Target: Death-on-curing family protein from the Terrabacteria group (possibly a single domain of it).

Target sequence: MEFPTLSDVLSIHRLIVAETGGQSGLRDQGLLESALKAAENRHYYEEADVIACAATYAYHLCMAHAFIDGNKRVAAAVSETFLLINGWQLRMENVALVDMFLKIADGALLRDAIEEAFRHHAVAIGG

Starting nanobody, numbered sequentially along the chain: QVQLQESGGGLVQAGGSLRLSCAASGSISSLALIDWDRQAPGKQRELVATIDRNGDTDYADSVKGRFTISRDNAKNTVYLQMNSLKPEDTAVYYCNAIEKVRIFRFLLYWGQGTQVTVSS

Predicted structure:
Amino acid sequence: MEFPTLSDVLSIHRLIVAETGGQSGLRDQGLLESALKAAENRHYYEEADVIACAATYAYHLCMAHAFIDGNKRVAAAVSETFLLINGWQLRMENVALVDMFLKIADGALLRDAIEEAFRHHAVAIGG
Amino acid sequence: QVQLQESGGGLVQAGGSLRLSCAASGSISSLALIDWDRQAPGKQRELVATIDRNGDTDYADSVKGRFTISRDNAKNTVYLQMNSLKPEDTAVYYCNAIEKVRIFRFLLYWGQGTQVTVSS
């Protein structure tokens, strides 16, 4: 299972802010590292699969508020990128994906519900 | 499916210079970002320098004015020129790239790393 590095996530954030606007900058690197470790630790200690780890990224990155701006967008991008590099394509309409991350940020959608949504919409690449 | 291969690492005395190369197996002109990061023993991996498709660069504060990232699209190669090297620059240096598939979809490519050792 391939995990994005801290550097990869910072670069993804830079690309997102350059494309969609918002203030660049990392408010708290420790919060970002903790969010990334949450998914890695689930795989290592709980034998979580790719889908479960993707949902863990989505929840913890969205709720960490580690960046000045773009926290929801980074959470969406990192979770979908993680799925893709590990052999899964997330088949969700962009509107549905945006709505889901708004609900995560509002506390209306918790990690287990995110995982169920990803399991429903993720398709294995090549098989 | 881009493969990245770093070279140019080695042992150098403090105050010296090295140039790292990152050769890509495919075209680098379509990559959204190419960066160098580094990891010293017992330390977390940190971003050192980045270059985008437009040639715009950014640097970590610890290397500003000493390191220069550049790219040669014709050779599919990215360079890190490291001047005024210090012992704290000792690390494994990694070349990484990001390809933008869609507005929020990326492909990640990782090099295997090259060791740089700066002796005092």

All structures and binding effects described here were predicted by a model, and none is an experimental result.

## Arg105 to Tyr

The first mutant changed the binder's Arg105, in CDR3, to Tyr. The arginine lay against the target's Glu80, formed a salt bridge with it and hydrogen-bonded to the backbone of Leu90. Computed binding went down sharply, and the starting design remained the baseline. No reliable pose emerged, so the cause is uncertain, but a rigid ring may fit poorly where a flexible chain had lain.

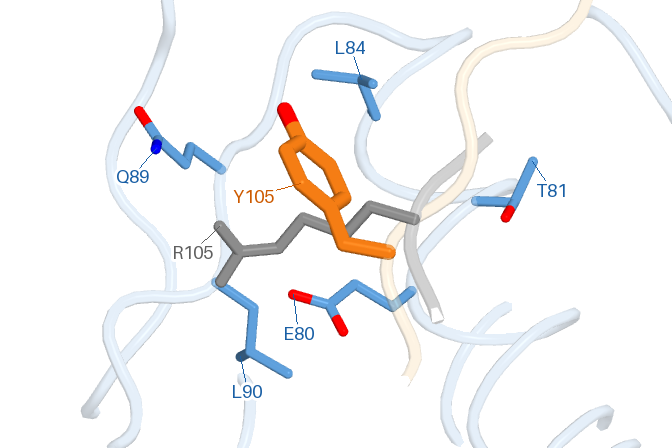
Arg105 to Tyr near Glu80, Leu84 and Leu90, with the old side chain in gray, the new one in orange and target residues in blue. Dashes in these pictures mark polar contacts in a single prediction; the text follows the consensus of the predictions, so the two can differ.

## Ile103 to Phe

Ile103 in CDR3, which only grazed the target's Glu19 and Thr20, became Phe. This left computed binding about where it was, and the replacement was not kept. The ring brushed the target's Asn94 instead, apparently trading one marginal contact for another.

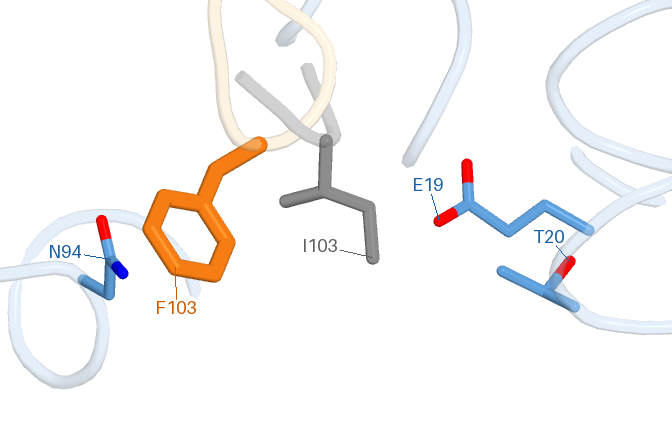
Ile103 to Phe, with target residues Glu19, Thr20 and Asn94.

## Leu107 to Met

The binder's Leu107, a CDR3 residue resting on the target's Leu84, was replaced by Met. Computed binding went up, making this mutant the baseline. Methionine held on to Leu84 and also reached Ile85. Its longer, unbranched chain probably covered more of this hydrophobic helix surface.

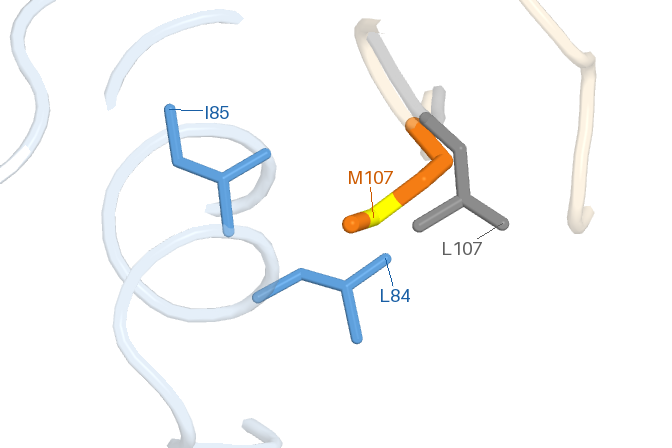
Leu107 to Met beside the target's Leu84 and Ile85.

## Phe104 to Leu and Phe106 to Gln

Two CDR3 replacements came together: Phe104 to Leu and Phe106 to Gln. Phe104 packed against the target's Ile16, Thr20 and Arg73. Phe106 sat among Ile12, Leu15, Ile16 and Ala77, with its backbone hydrogen-bonded to Thr81.

Computed binding fell steeply, and both were dropped. Leu104 packed only against Ala77. Gln106 kept the backbone bond and added another hydrogen bond to Thr81, but lost the ring's hydrophobic contacts. That loss was a plausible cause, though this mutant could not separate the two replacements.

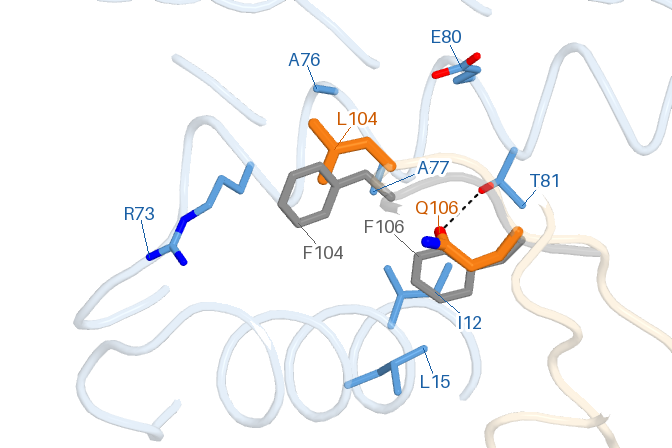
Phe104 to Leu and Phe106 to Gln, with target residues including Ile12, Leu15, Ala77 and Thr81.

## Phe104 to Leu

Here Phe104 to Leu was made alone, removing the ring that touched the target's Ile16, Thr20 and Arg73. Computed binding held roughly level, so the baseline stayed. Leucine still met Ile16 and Arg73, while the binder's Ile103 settled against Thr20. A smaller hydrophobic residue seemed sufficient, which implicated Gln106 in the previous drop.

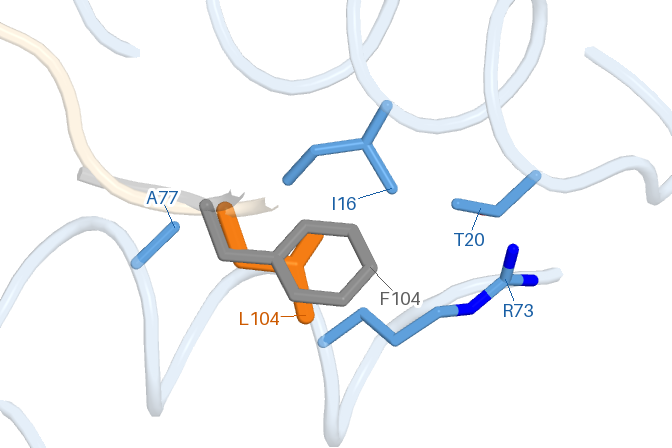
Phe104 to Leu among the target's Ile16, Thr20, Arg73 and Ala77.

## Ile103 to Phe with Met107 present

Ile103 to Phe was repeated on the Met107 baseline, where the isoleucine made only slight contact with the target's Glu19. There was no real change in computed binding, and Ile103 was retained. The ring packed against Glu19, but a charged side chain probably offered it little hydrophobic surface.

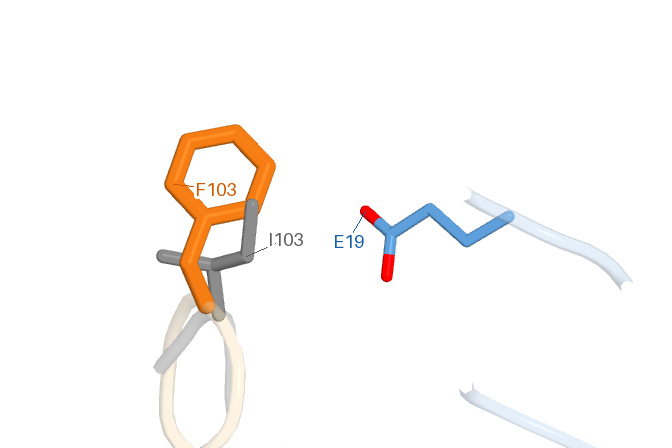
Ile103 to Phe next to the target's Glu19.

## Asp58 to Trp and Phe104 to Tyr

This mutant combined Asp58 to Trp in CDR2 with Phe104 to Tyr. Asp58 had a salt bridge to the target's Arg14, and Phe104 lay on Ile16, Thr20 and Arg73. Computed binding stayed much the same, and neither replacement was carried forward.

Trp58 packed against Arg14, while Tyr104 kept the old ring's contacts and added Ala77. The binder's Asp37 and Leu47 gained contacts with the target's Ser7, but its Asp35 came close to the like-charged Asp8 of the target. Gains and losses may have cancelled.

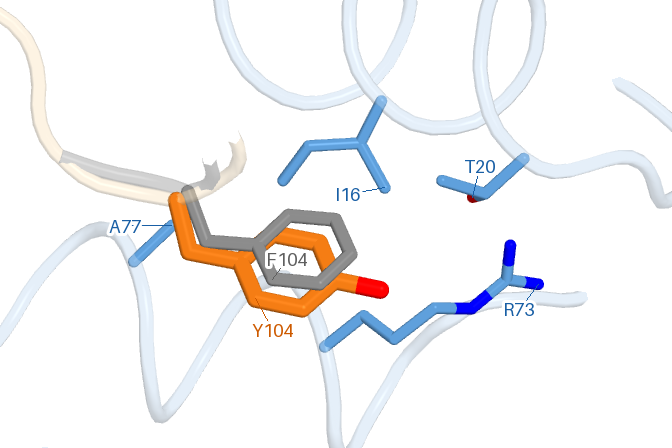
Phe104 to Tyr, with target residues Ile16, Thr20, Arg73 and Ala77.

## Phe104 to Leu and Leu108 to Lys

Phe104 to Leu, at the target's Ile16, Thr20 and Arg73, was paired with Leu108 to Lys. Leu108, also in CDR3, nestled against the target's Pro4, Asp8, Thr81 and Ile85. A large drop in computed binding followed, and the pair was discarded. The model could not place the binder with confidence. Since Leu104 alone had been tolerated, the likely cause was the lysine, whose charge would be costly to bury in a largely nonpolar site, even near Asp8.

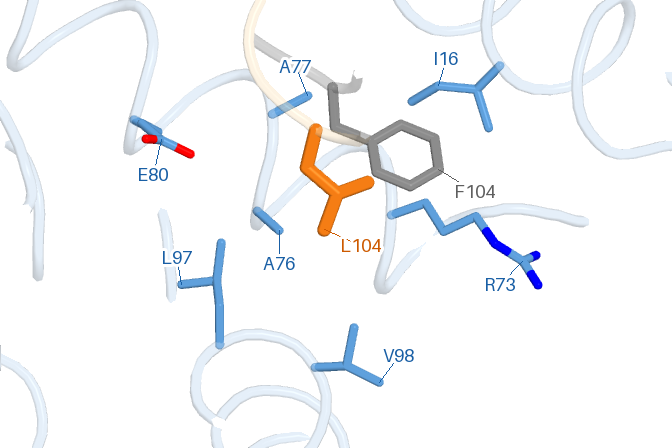
Phe104 to Leu, with target residues including Ile16, Arg73, Ala77 and Glu80.

## Arg53 to Lys

Arg53 in CDR2, which had no lasting contact with the target, was changed to Lys. Computed binding hardly moved, and the baseline stood. Lysine likewise stayed clear of the target, as suits a conservative change outside the interface. A salt bridge appeared between the binder's Arg102 and the target's Glu80, with no evident benefit.

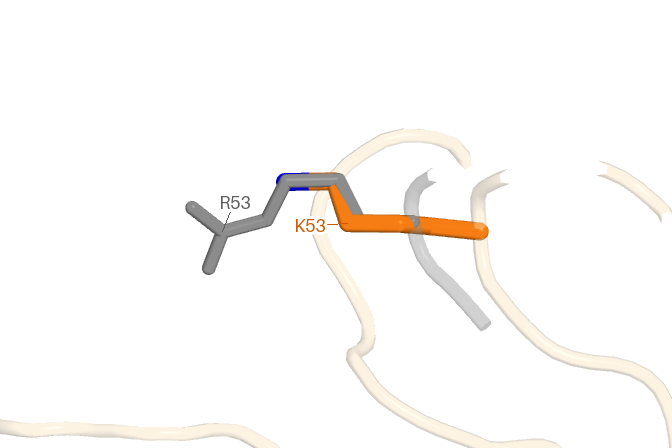
Arg53 to Lys, with no target residue near enough to be drawn.

## Ala32 to Gly and Leu108 to Pro

The replacements were Ala32 to Gly in CDR1 and Leu108 to Pro. Ala32 touched the target's Leu15, and Leu108 filled the site formed by Pro4, Asp8, Thr81 and Ile85. Computed binding went far down, and neither was kept. No dependable pose was found. Glycine removed a methyl group, while proline shortened a side chain and constrained the backbone, so either could have contributed.

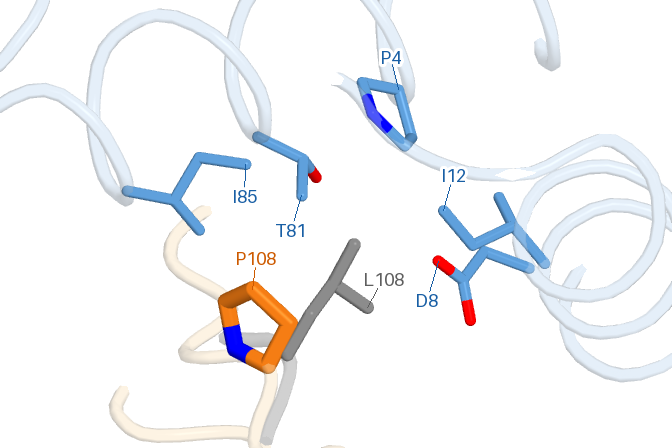
Leu108 to Pro, overlaid on the baseline's pose, with the target's Pro4, Asp8, Ile12, Thr81 and Ile85.

## Thr50 to Asn and Leu108 to Arg

Thr50 in CDR2, in light contact with the target's Arg14, became Asn, and Leu108 became Arg at the site between Pro4, Asp8, Thr81 and Ile85. The baseline was unchanged after computed binding dropped heavily. The pose was again uncertain. A bulky, charged residue at 108 seemed the likelier cause, although Asn50 was never tested alone.

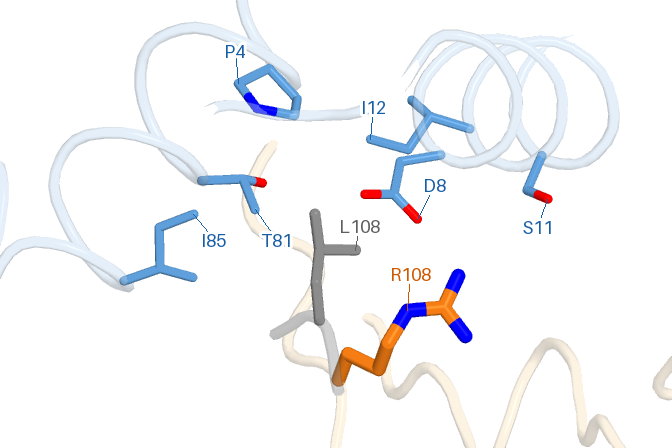
Leu108 to Arg, with target residues including Pro4, Asp8, Thr81 and Ile85.

## Arg102 to Gly and Phe104 to Leu

Arg102 to Gly was combined with Phe104 to Leu, both in CDR3. Arg102 had no stable partner on the target, whereas Phe104 contacted Ile16, Thr20 and Arg73. Computed binding rose, and the mutant became the baseline, retaining Met107.

Gly102 made no steady contact either, and Leu104 packed against the target's Ile16 and Ala77. Leu104 alone had been neutral, so the gain presumably came from the glycine or the combination. The contacts did not explain it, though glycine may have let the loop turn more easily.

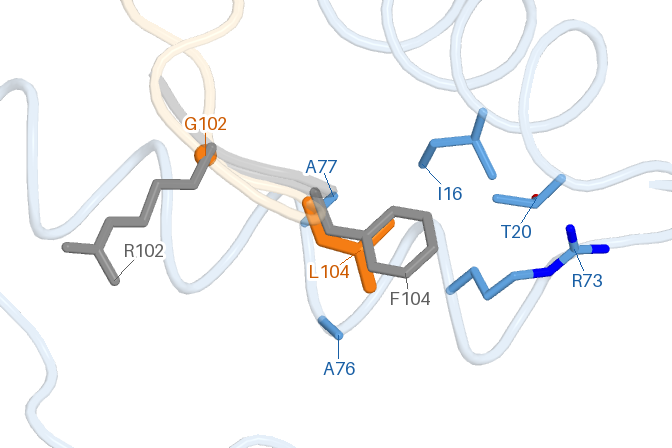
Arg102 to Gly and Phe104 to Leu, with target residues including Ile16, Arg73 and Ala77.

## Leu104 to Asn and Phe106 to Leu

The next mutant carried Leu104 to Asn and Phe106 to Leu. Leu104 lay on the target's Ile16 and Ala77, which Phe106 also touched along with Ile12 and Leu15. Computed binding went down, and the baseline was kept.

Asn104 only skimmed the surface around the target's Ala77 and Glu80. Leu106 packed against Ile12 and Thr81 and kept its backbone bond to Thr81, but lost Leu15, Ile16 and Ala77. The binder's Leu108 also left the target's Pro4. New contacts to the target's Arg14 and Leu90 apparently could not offset the thinner hydrophobic packing.

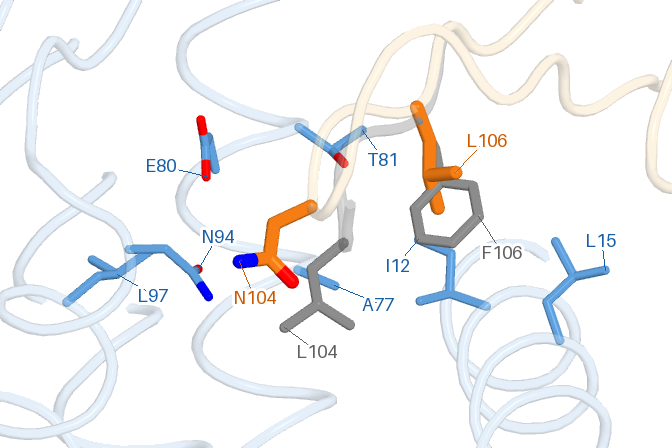
Leu104 to Asn and Phe106 to Leu, with target residues including Ile12, Leu15, Ala77 and Thr81.

## Leu108 to Gln

Leu108 to Gln was the sole replacement, at the position cradled by the target's Pro4, Asp8, Thr81 and Ile85. It sent computed binding sharply down and was not adopted. The model found no convincing pose. Glutamine is uncharged and near leucine in size, suggesting that polarity alone was enough to disrupt this site.

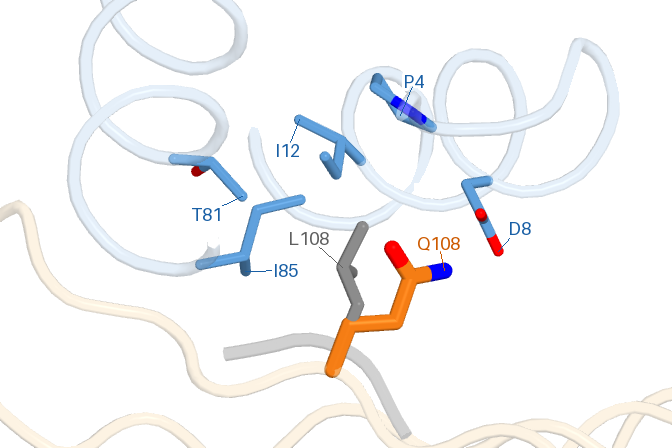
Leu108 to Gln, overlaid on the baseline's pose, with the target's Pro4, Asp8, Ile12, Thr81 and Ile85.

## Ile103 to Phe between Gly102 and Leu104

Ile103, now just brushing the target's Asn94, was again replaced by Phe. Computed binding went up, and this mutant took over as the baseline. The ring packed against the target's Asn94, Leu97 and Val98, and the binder's Arg105 regained its hydrogen bond to the Leu90 backbone. The same replacement had twice been neutral, so its new neighbors probably allowed the ring to reach this hydrophobic patch.

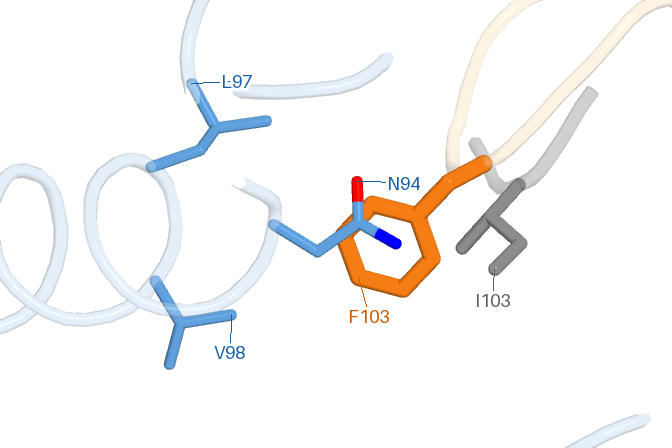
Ile103 to Phe, with the target's Asn94, Leu97 and Val98.

## Arg105 to Leu

Arg105 became Leu. The arginine packed against the target's Glu80 and Leu84, with a salt bridge to Glu80 and a hydrogen bond to the Leu90 backbone. Computed binding was essentially unchanged, and Arg105 stayed.

Leucine lost the polar bonds but preserved the packing, and the binder's Leu104 gained contact with the target's Arg73. The salt bridge therefore seemed dispensable here. Tyrosine's earlier drop may have reflected its shape, though it was tested on a different baseline.

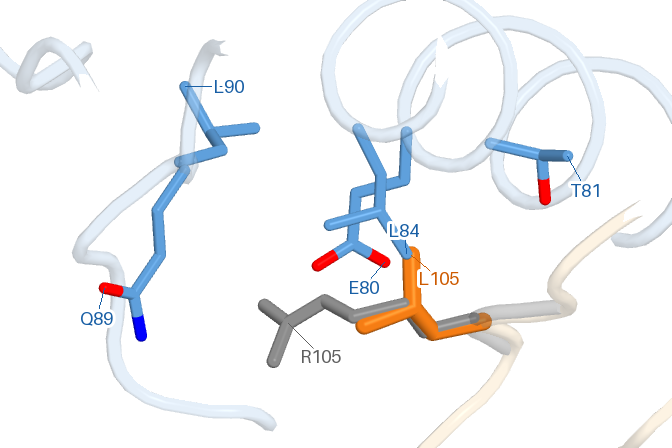
Arg105 to Leu, with target residues including Glu80, Leu84 and Leu90.

## Leu104 to Gly and Phe106 to Leu

Leu104 to Gly was made together with Phe106 to Leu. Leu104 covered the target's Ile16 and Ala77, and Phe106 covered Ile12, Leu15 and Ala77. Computed binding went down by a wide margin, and both were rejected.

Gly104 merely grazed the target's Glu80, while Leu106 kept only Ile12 and the backbone bond to Thr81. The binder's Phe103 also came away from Leu97 and Val98. Shrinking both side chains probably loosened the loop's seating, but their separate effects were unknown.

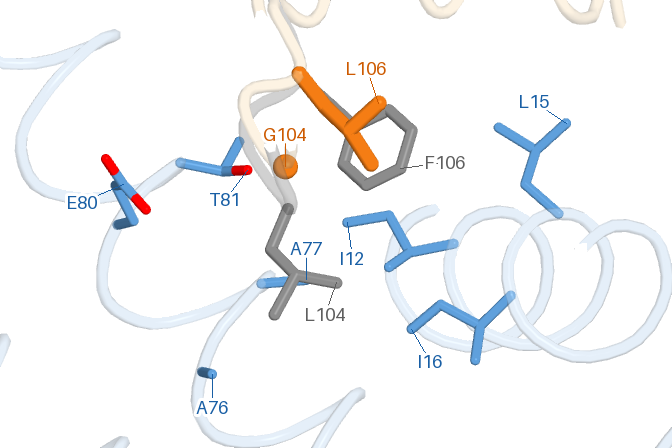
Leu104 to Gly and Phe106 to Leu, with target residues including Ile12, Leu15, Ile16 and Ala77.

## The final design and what the target favors

The best design carried Arg102 to Gly, Ile103 to Phe, Phe104 to Leu and Leu107 to Met. Its computed binding was far above that of the start, and its interface was modelled with confidence.

Final sequence: QVQLQESGGGLVQAGGSLRLSCAASGSISSLALIDWDRQAPGKQRELVATIDRNGDTDYADSVKGRFTISRDNAKNTVYLQMNSLKPEDTAVYYCNAIEKVGFLRFMLYWGQGTQVTVSS

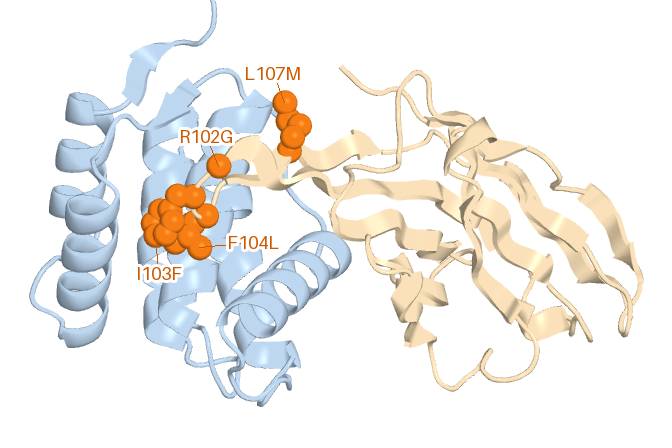
The final complex, with the target in pale blue, the binder in pale orange and side chains that differ from the start as orange spheres.

The predictions favor a hydrophobic CDR3 laid across the target's helices. They support Leu108 against the target's Pro4, Thr81 and Ile85, Phe106 against Ile12, Leu15 and Ala77, and Met107 across Leu84 and Ile85. Position 104 accepted Leu, Phe or Tyr near the target's Ile16. Phe103 helped only with Gly102 and Leu104 present, when it reached the target's Leu97 and Val98. At 105, Arg and Leu served about equally.

Outside this core, the binder's Ala32, Leu33 and Ile98 packed on the target's Leu15, and its Trp110 on Glu2 and Ile85. Binder residues Asp35, Asp37, Asp58 and Lys100 made polar bonds to Ser11, Ser7, Arg14 and Glu19, respectively. None of these was tested alone.

The predictions argue against polar or charged residues at 108, and probably proline, as well as Tyr at 105 and Gln at 106. They also disfavor shrinking Phe106 while making 104 tiny or polar.